A glutamate on one helix of the target, hydrogen-bonded by a tyrosine and two histidines of the starting minibinder, was the most distinctive residue of this site. The target was an HTH LytTR-type domain-containing protein from Lactobacillales. All structures and binding outcomes here were predicted by computation, and none was measured.

Target sequence: MKVNFEQDDELSNDEVIINLRANSLSGDVLKLLQQLENWNEQLDMIPITTEDRTVMVQTSEILAIEVYGSELTIHTITKDYVSKGQLKTILERLNNNDFIQVAKSTVININQLDSLEAAFSGNMTAIMTNQLKISVSRKYLPELRRQLRM

Starting binder, 91 residues: SGQELKELLEIQAESEKLKKEYEEIQRQAKGGGNLDFKFVRDVKKSAKALLSKLVNVFLKYDTKDPELAKKKQEIGIETYQLVHKVLHFYH

Computed backbone of the complex, before any changes:
Amino acid sequence: MKVNFEQDDELSNDEVIINLRANSLSGDVLKLLQQLENWNEQLDMIPITTEDRTVMVQTSEILAIEVYGSELTIHTITKDYVSKGQLKTILERLNNNDFIQVAKSTVININQLDSLEAAFSGNMTAIMTNQLKISVSRKYLPELRRQLRM
Amino acid sequence: SGQELKELLEIQAESEKLKKEYEEIQRQAKGGGNLDFKFVRDVKKSAKALLSKLVNVFLKYDTKDPELAKKKQEIGIETYQLVHKVLHFYH
């Protein structure tokens, strides 16, 4: 397999084109295409340090992350974890654009979203897996709608 | 082989079902806010599973019949392209 990089000034800053050229579609080429579909996931799991231990949490199981003061609450399918830290730091570690900010202190995983429901004063409620309810503030709603293709 | 053809036809049937599901997601998105997010999640899971099945069939068999090889190429290319569209629906 030969690999080459070529700078293309006509592409936007975040745009990458990958051209796979082969005589035919093979199992090895399909396997490579499958790996490229998973390319944006750097970790399947992240370490969460609670008061008494470090737990490896699978990122796909995270429903939402909330911060209050210096404490993060990580809501997962199975249970909640409480850790000290900043929202920015855990988002950088996740490095996953499926995690969308919905309030100053709150991020949700759009792959765990079940519905959006109206609430008072123009806010919305995100209903996550396990009936977890997360408030979506009015300021963040336009961006969430764009990310969901609404 | 007969087994290879059978597995390819199963993939083709699953691909047609996925195509209808993808068209439904597109219709819901155009309808202005009635997108069923749980359905999209389920369809993405189906797409990932179908891609894995396609990879396994392509690796499992050394296809020697030229007509079967042509059909395998058509099914493989169309199925991967559909899976890609489904997996990237939000982004």

That glutamate, target Glu37, faced Tyr80, His84 and His88 on the binder's third helix. The binder's second helix laid Leu51 through Leu59 along the target's Leu25 to Gln34 stretch, and set Phe37 against a largely hydrophobic patch around target Leu113 and Leu148. Each step made two swaps in the baseline, meaning the best binder so far.

The F58Y+Q73M variant was predicted to bind about as well as the baseline, so it was not adopted. Binder Tyr58 kept the ring's contacts with target Leu25, Gly27 and Leu30 but lost Ser26. On the third helix, Met73 traded packing and a backbone hydrogen bond at target Leu25 for contact with Ser24.

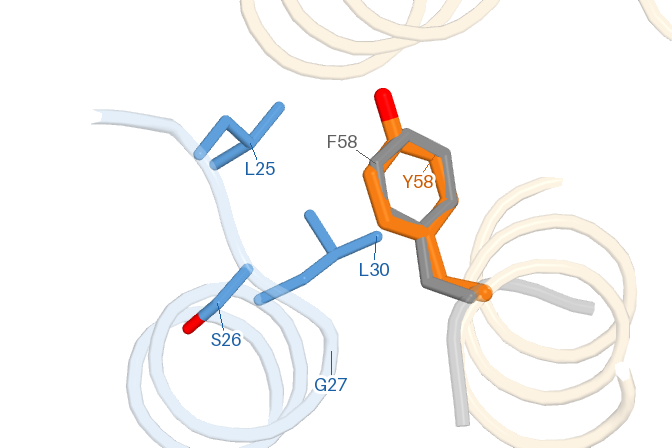
F58Y, with the old side chain gray, the new one orange, and target Leu25, Ser26, Gly27 and Leu30 blue. Dashes in these pictures mark polar contacts in a single prediction; the text follows the consensus of the predictions, so the two can differ.

All told, V55Y+Y90N bound more weakly in the model. Binder Tyr55 kept target Leu30 and Lys31 but lost Gln34. In the binder's tail, Asn90 gave up the tyrosine's packing against target Ile110 and Leu148, a greasy surface that probably suited a small amide poorly.

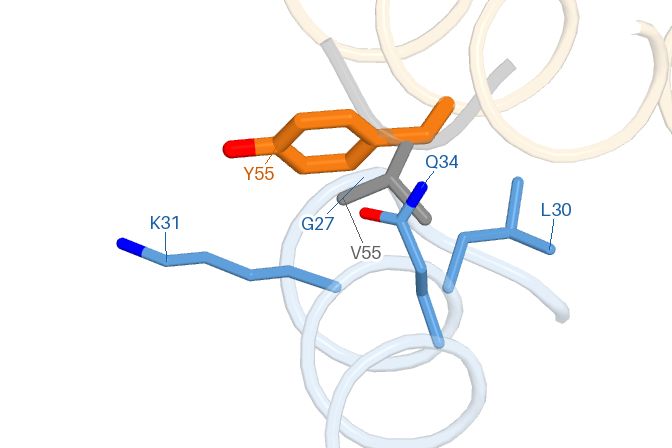
V55Y beside target Gly27, Leu30, Lys31 and Gln34.

Against the target, L54Y+L59R made for a far worse predicted binder. Binder Tyr54 still met target Leu30, while Arg59 kept target Gly27 and added a salt bridge to Asp28, but also pressed against the positive Lys31. Charge repulsion or the tyrosine's bulk may have outweighed the bridge.

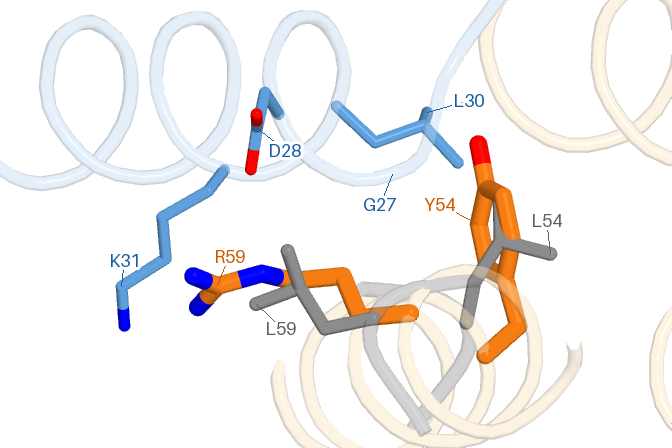
L54Y+L59R beside target Gly27, Asp28, Leu30 and Lys31.

The F37S+L54E variant was expected to bind less tightly than the baseline. Binder Phe37 had covered target Leu113 through Leu116, Leu148 and Met150, whereas serine reached only Leu113. Binder Glu54 put a charge against target Leu30. Either loss of hydrophobic cover could have been responsible.

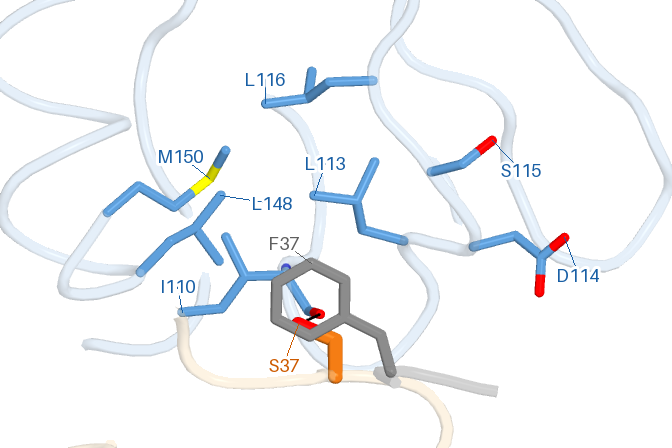
F37S with target Ile110, Leu113 through Leu116, Leu148 and Met150.

Overall, L51E+L59G weakened computed binding. The two binder leucines had rested on target Gln34 and Gly27 respectively, and their replacements scarcely reached those partners. Binder Ser52 also lost its hydrogen bond to Gln34, and glycine may have loosened the second helix.

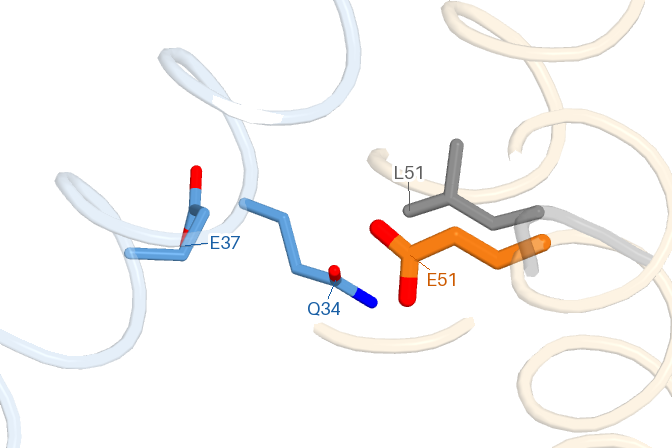
L51E near target Gln34 and Glu37.

A29Y+Q73A made for a worse binder in the prediction. On the binder's first helix, Tyr29 packed against target Arg149, which alanine had only grazed. Binder Ala73, however, was too short to keep glutamine's packing and backbone hydrogen bond at target Leu25, a plausible source of the loss.

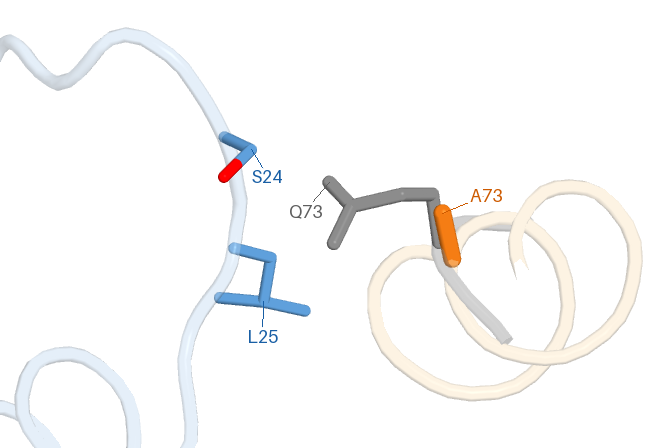
Q73A near target Ser24 and Leu25.

The K44L+L59N variant was predicted to roughly match the baseline, which stayed as it was. Binder position 44 hardly met target Asn111 as either lysine or leucine. Binder Asn59 stayed against target Gly27 and hydrogen-bonded to its backbone, suggesting that this position could accept a polar residue.

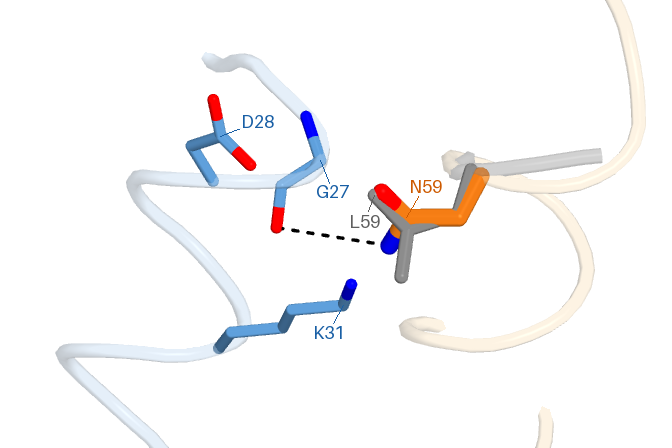
L59N beside target Gly27, Asp28 and Lys31.

All told, Q26R+L59K bound more strongly in the model and became the baseline. Binder Lys59 kept the contact with target Gly27 and formed a salt bridge to Asp28, without the close approach to Lys31 that arginine had made. Binder His91 gained a backbone hydrogen bond with target Gln147. On the first helix, Arg26 replaced an unengaged glutamine and sat near the like-charged target Arg149, so the lysine seemed the likelier contributor, though neither swap was tested alone.

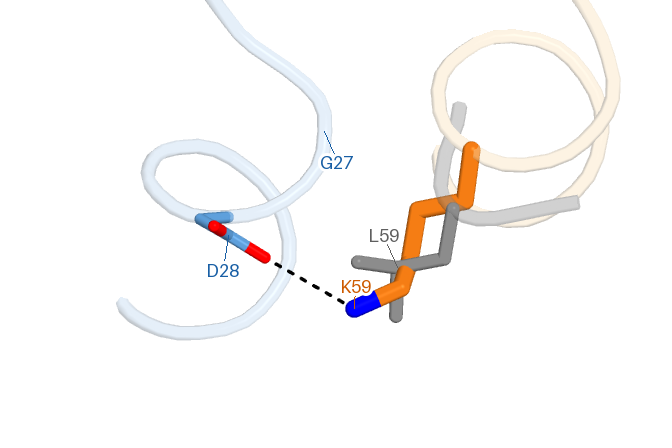
L59K beside target Gly27 and Asp28.

Against the target, L51D+F58H gave a worse predicted binder than the new baseline. Binder Asp51 hydrogen-bonded to target Gln34 where leucine had packed, while binder Ser52 and Val55 both lost that partner. Binder His58 kept target Leu30 but exchanged packing on Leu25 and Ser26 for a bond to the Leu25 backbone. The new hydrogen bonds apparently did not repay the lost contacts.

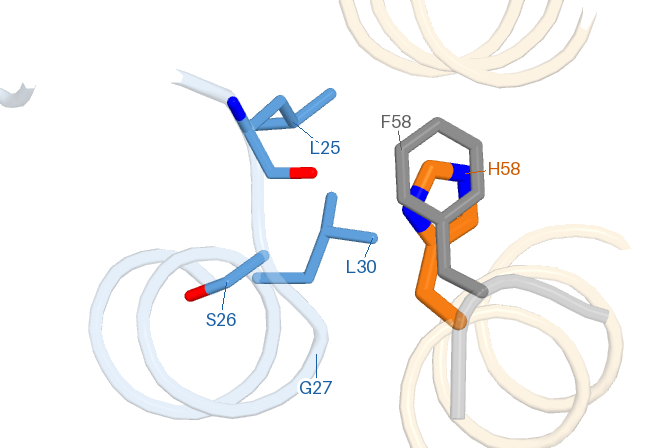
F58H with target Leu25, Ser26, Gly27 and Leu30.

The F37I+K38Y variant was expected to bind far less tightly than the baseline. The binder shifted, leaving its Ile37 on target Ile110 alone, and Tyr38 lost lysine's slight contact with target Asp114. Binder Arg41 lost both its salt bridge to Asp114 and its hydrogen bond to the target Leu113 backbone. A branched side chain probably could not replace the broad ring.

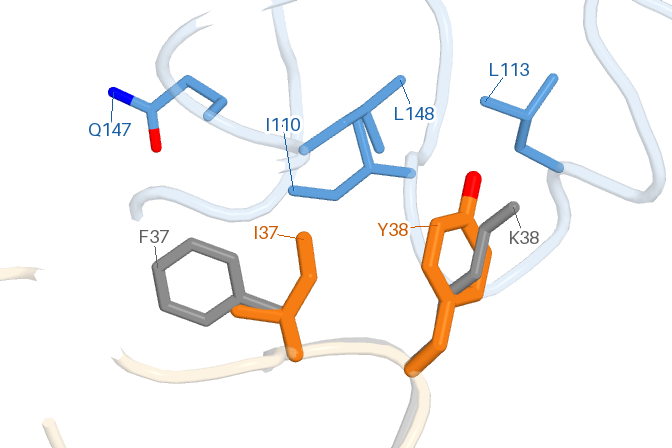
F37I+K38Y, with the old binder laid onto the new pose, near target Ile110, Leu113, Gln147 and Leu148.

Taken together, F37H+L51H weakened computed binding greatly. The pose moved again, and binder His37 only brushed the hydrophobic patch, suggesting that a smaller, polar ring was not enough. Binder His51 kept target Gln34 and added Leu33 and a bond to the Leu30 backbone, but binder Tyr80 lost its hold on target Glu37.

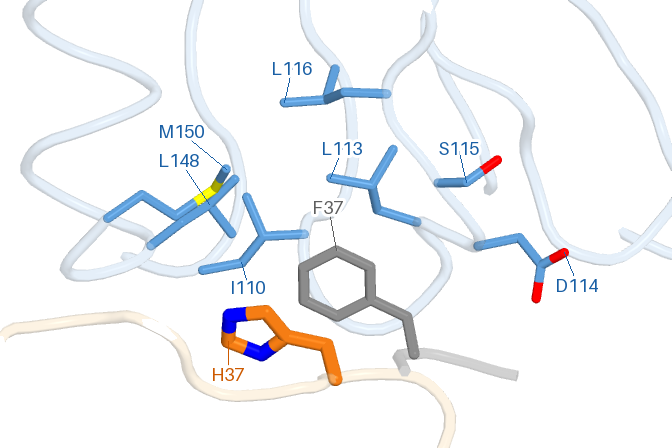
F37H with target Ile110, Leu113 through Leu116, Leu148 and Met150.

L35I+F89K made for a worse binder in the model. In a binder loop, Ile35 packed against target Leu148 and Arg149, where leucine had made only glancing contacts. In the tail, Lys89 exchanged a backbone hydrogen bond to target Arg149 for contact with Met150. These gains may have displaced better contacts, since binder Phe37 lost target Met150 and binder Tyr90 lost target Ile110 and Leu148.

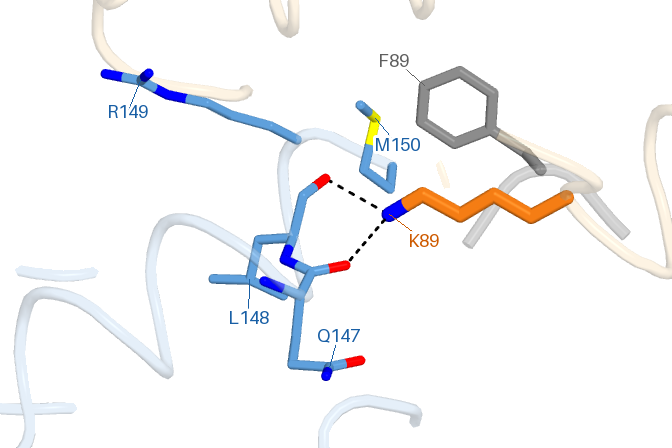
F89K beside target Gln147 through Met150.

The L35E+L51V variant was predicted to bind less tightly than the baseline. Binder Glu35 skimmed target Asp114 through Leu116 instead of Leu148 and Met150. The shorter binder Val51 hardly reached target Gln34, and binder Val55 lost it too, so thinner packing there was a possible cause.

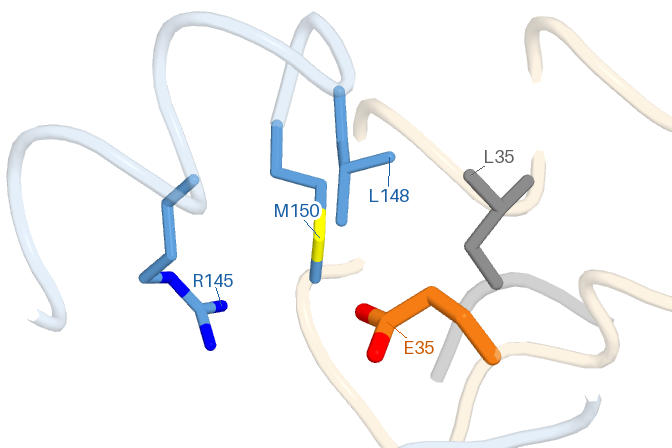
L35E near target Arg145, Leu148 and Met150.

All told, K45E+V55I bound more strongly in the prediction, and both swaps joined the baseline. Binder position 45, on the second helix, had no lasting target contact before or after, and Ile55 met the same target residues as valine: Leu30, Lys31 and Gln34. The extra carbon may have improved the fit, but the contacts did not explain the gain.

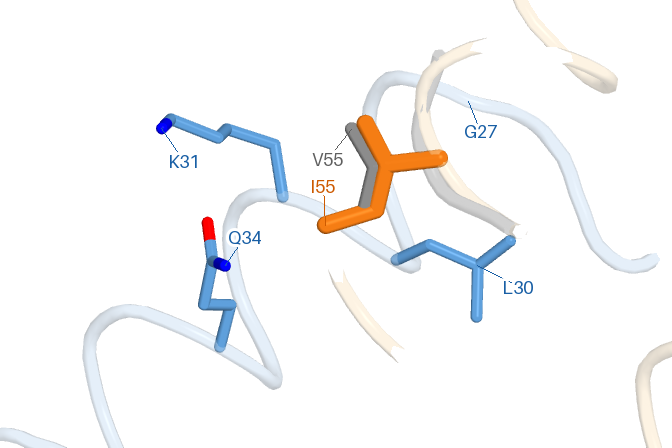
V55I beside target Gly27, Leu30, Lys31 and Gln34.

Against the target, L51M+S52T made for a worse predicted binder. Binder Met51 moved from target Gln34 to Leu30, and Thr52 failed to keep serine's hydrogen bond to Gln34. Binder Tyr80 and Leu87 also stopped packing against target Glu37, so even conservative swaps seemed to disturb the neighboring helix.

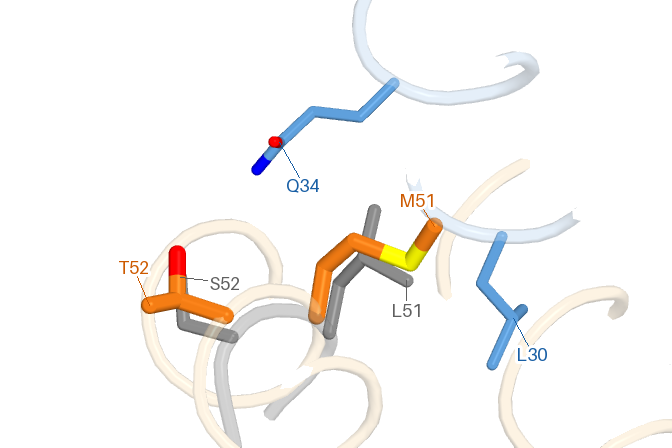
L51M+S52T near target Leu30 and Gln34.

The R26V+Y90I variant was expected to bind far less tightly than the baseline. Binder Val26 removed the like-charge pairing with target Arg149, but Ile90 lost the tyrosine's contacts with target Ile110 and Leu148. As with Asn90, binder Phe37 also slipped off target Ser115 and Leu116, suggesting that the two aromatic residues supported each other.

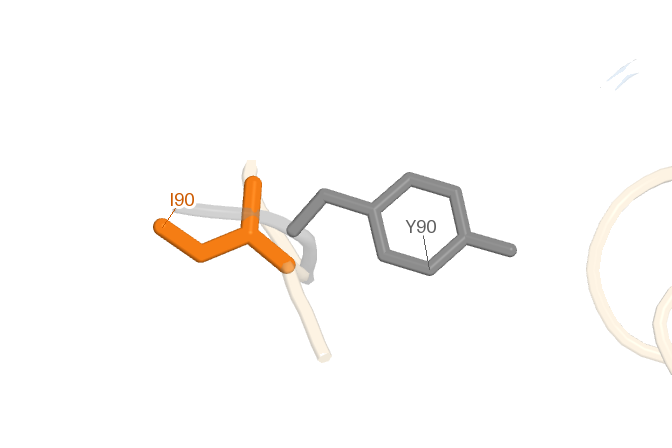
Y90I, with the old binder laid onto the new pose and no target residue close enough to draw.

Overall, K48R+F58L weakened modelled binding greatly. On the binder's second helix, Arg48 lost lysine's salt bridge to target Glu41 despite carrying the same charge. Binder Leu58 kept target Ser26 and Leu30 but touched Gly27 in place of Leu25, and packing around target Glu37 thinned. Either swap could have caused the drop.

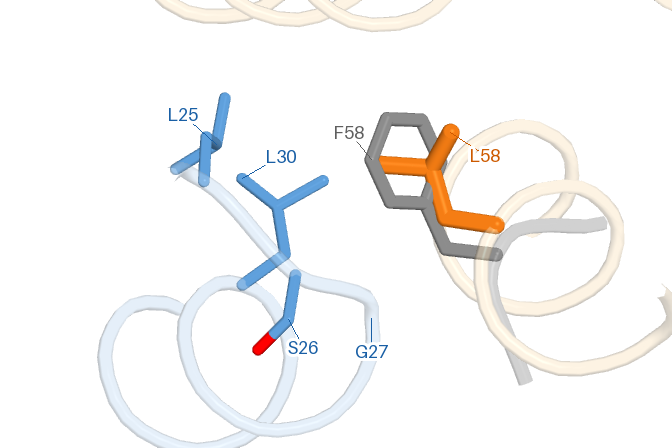
F58L with target Leu25, Ser26, Gly27 and Leu30.

A29E+F58Y made for a far worse binder in the prediction. Binder Glu29 turned a marginal contact with target Arg149 into a salt bridge, and Tyr58 kept the ring's partners while adding target Gly27. However, binder His91 lost its hydrogen bonds to target Gln147, and binder Leu35 left target Met150. Because F58Y had been tolerated earlier, suspicion fell on Glu29, although the background differed.

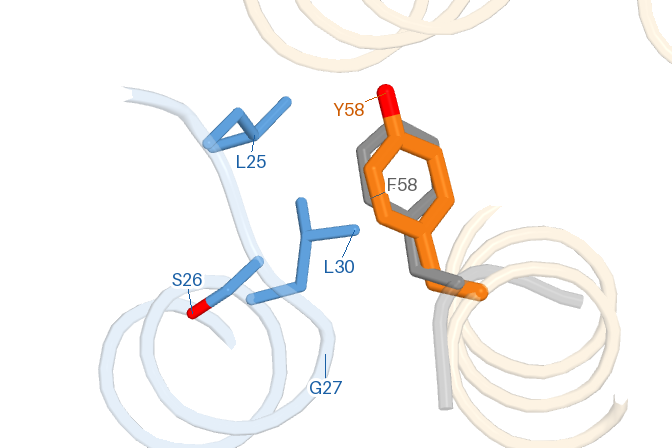
F58Y with target Leu25, Ser26, Gly27 and Leu30.

The best design carried Q26R+K45E+V55I+L59K. It was predicted to bind better than the start, with a confidently modelled interface.

Final binder: SGQELKELLEIQAESEKLKKEYEEIRRQAKGGGNLDFKFVRDVKESAKALLSKLINVFKKYDTKDPELAKKKQEIGIETYQLVHKVLHFYH

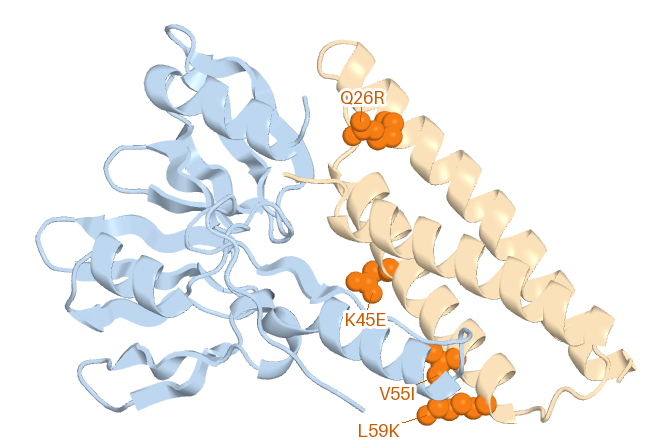
The final complex, with the target pale blue, the binder pale orange and the side chains that differ from the start as orange spheres.

Since all swaps came in pairs, the preferences of single positions remained inferences. The predictions favored large aromatic residues on the target's hydrophobic patch: binder Phe37 over Leu113, Leu116, Leu148 and Met150, and binder Tyr90 over Ile110 and Leu148. Along target Leu25 to Gln34, they favored binder leucines at 51 and 54, isoleucine at 55 and phenylalanine at 58.

Around that packing, the favored design paired binder Arg41, Lys48 and Lys59 with target Asp114, Glu41 and Asp28. It kept hydrogen bonds from binder Ser52, Gln73 and His91 to target Gln34, Leu25 and Gln147. Binder Tyr80, His84 and His88 still surrounded target Glu37, though no step varied them.

The predictions went against variants with smaller or more polar residues at binder positions 37 and 90, any tested replacement of Leu51, or tyrosine at 54 or 55. They also went against new salt bridges and hydrogen bonds that came with the loss of established contacts.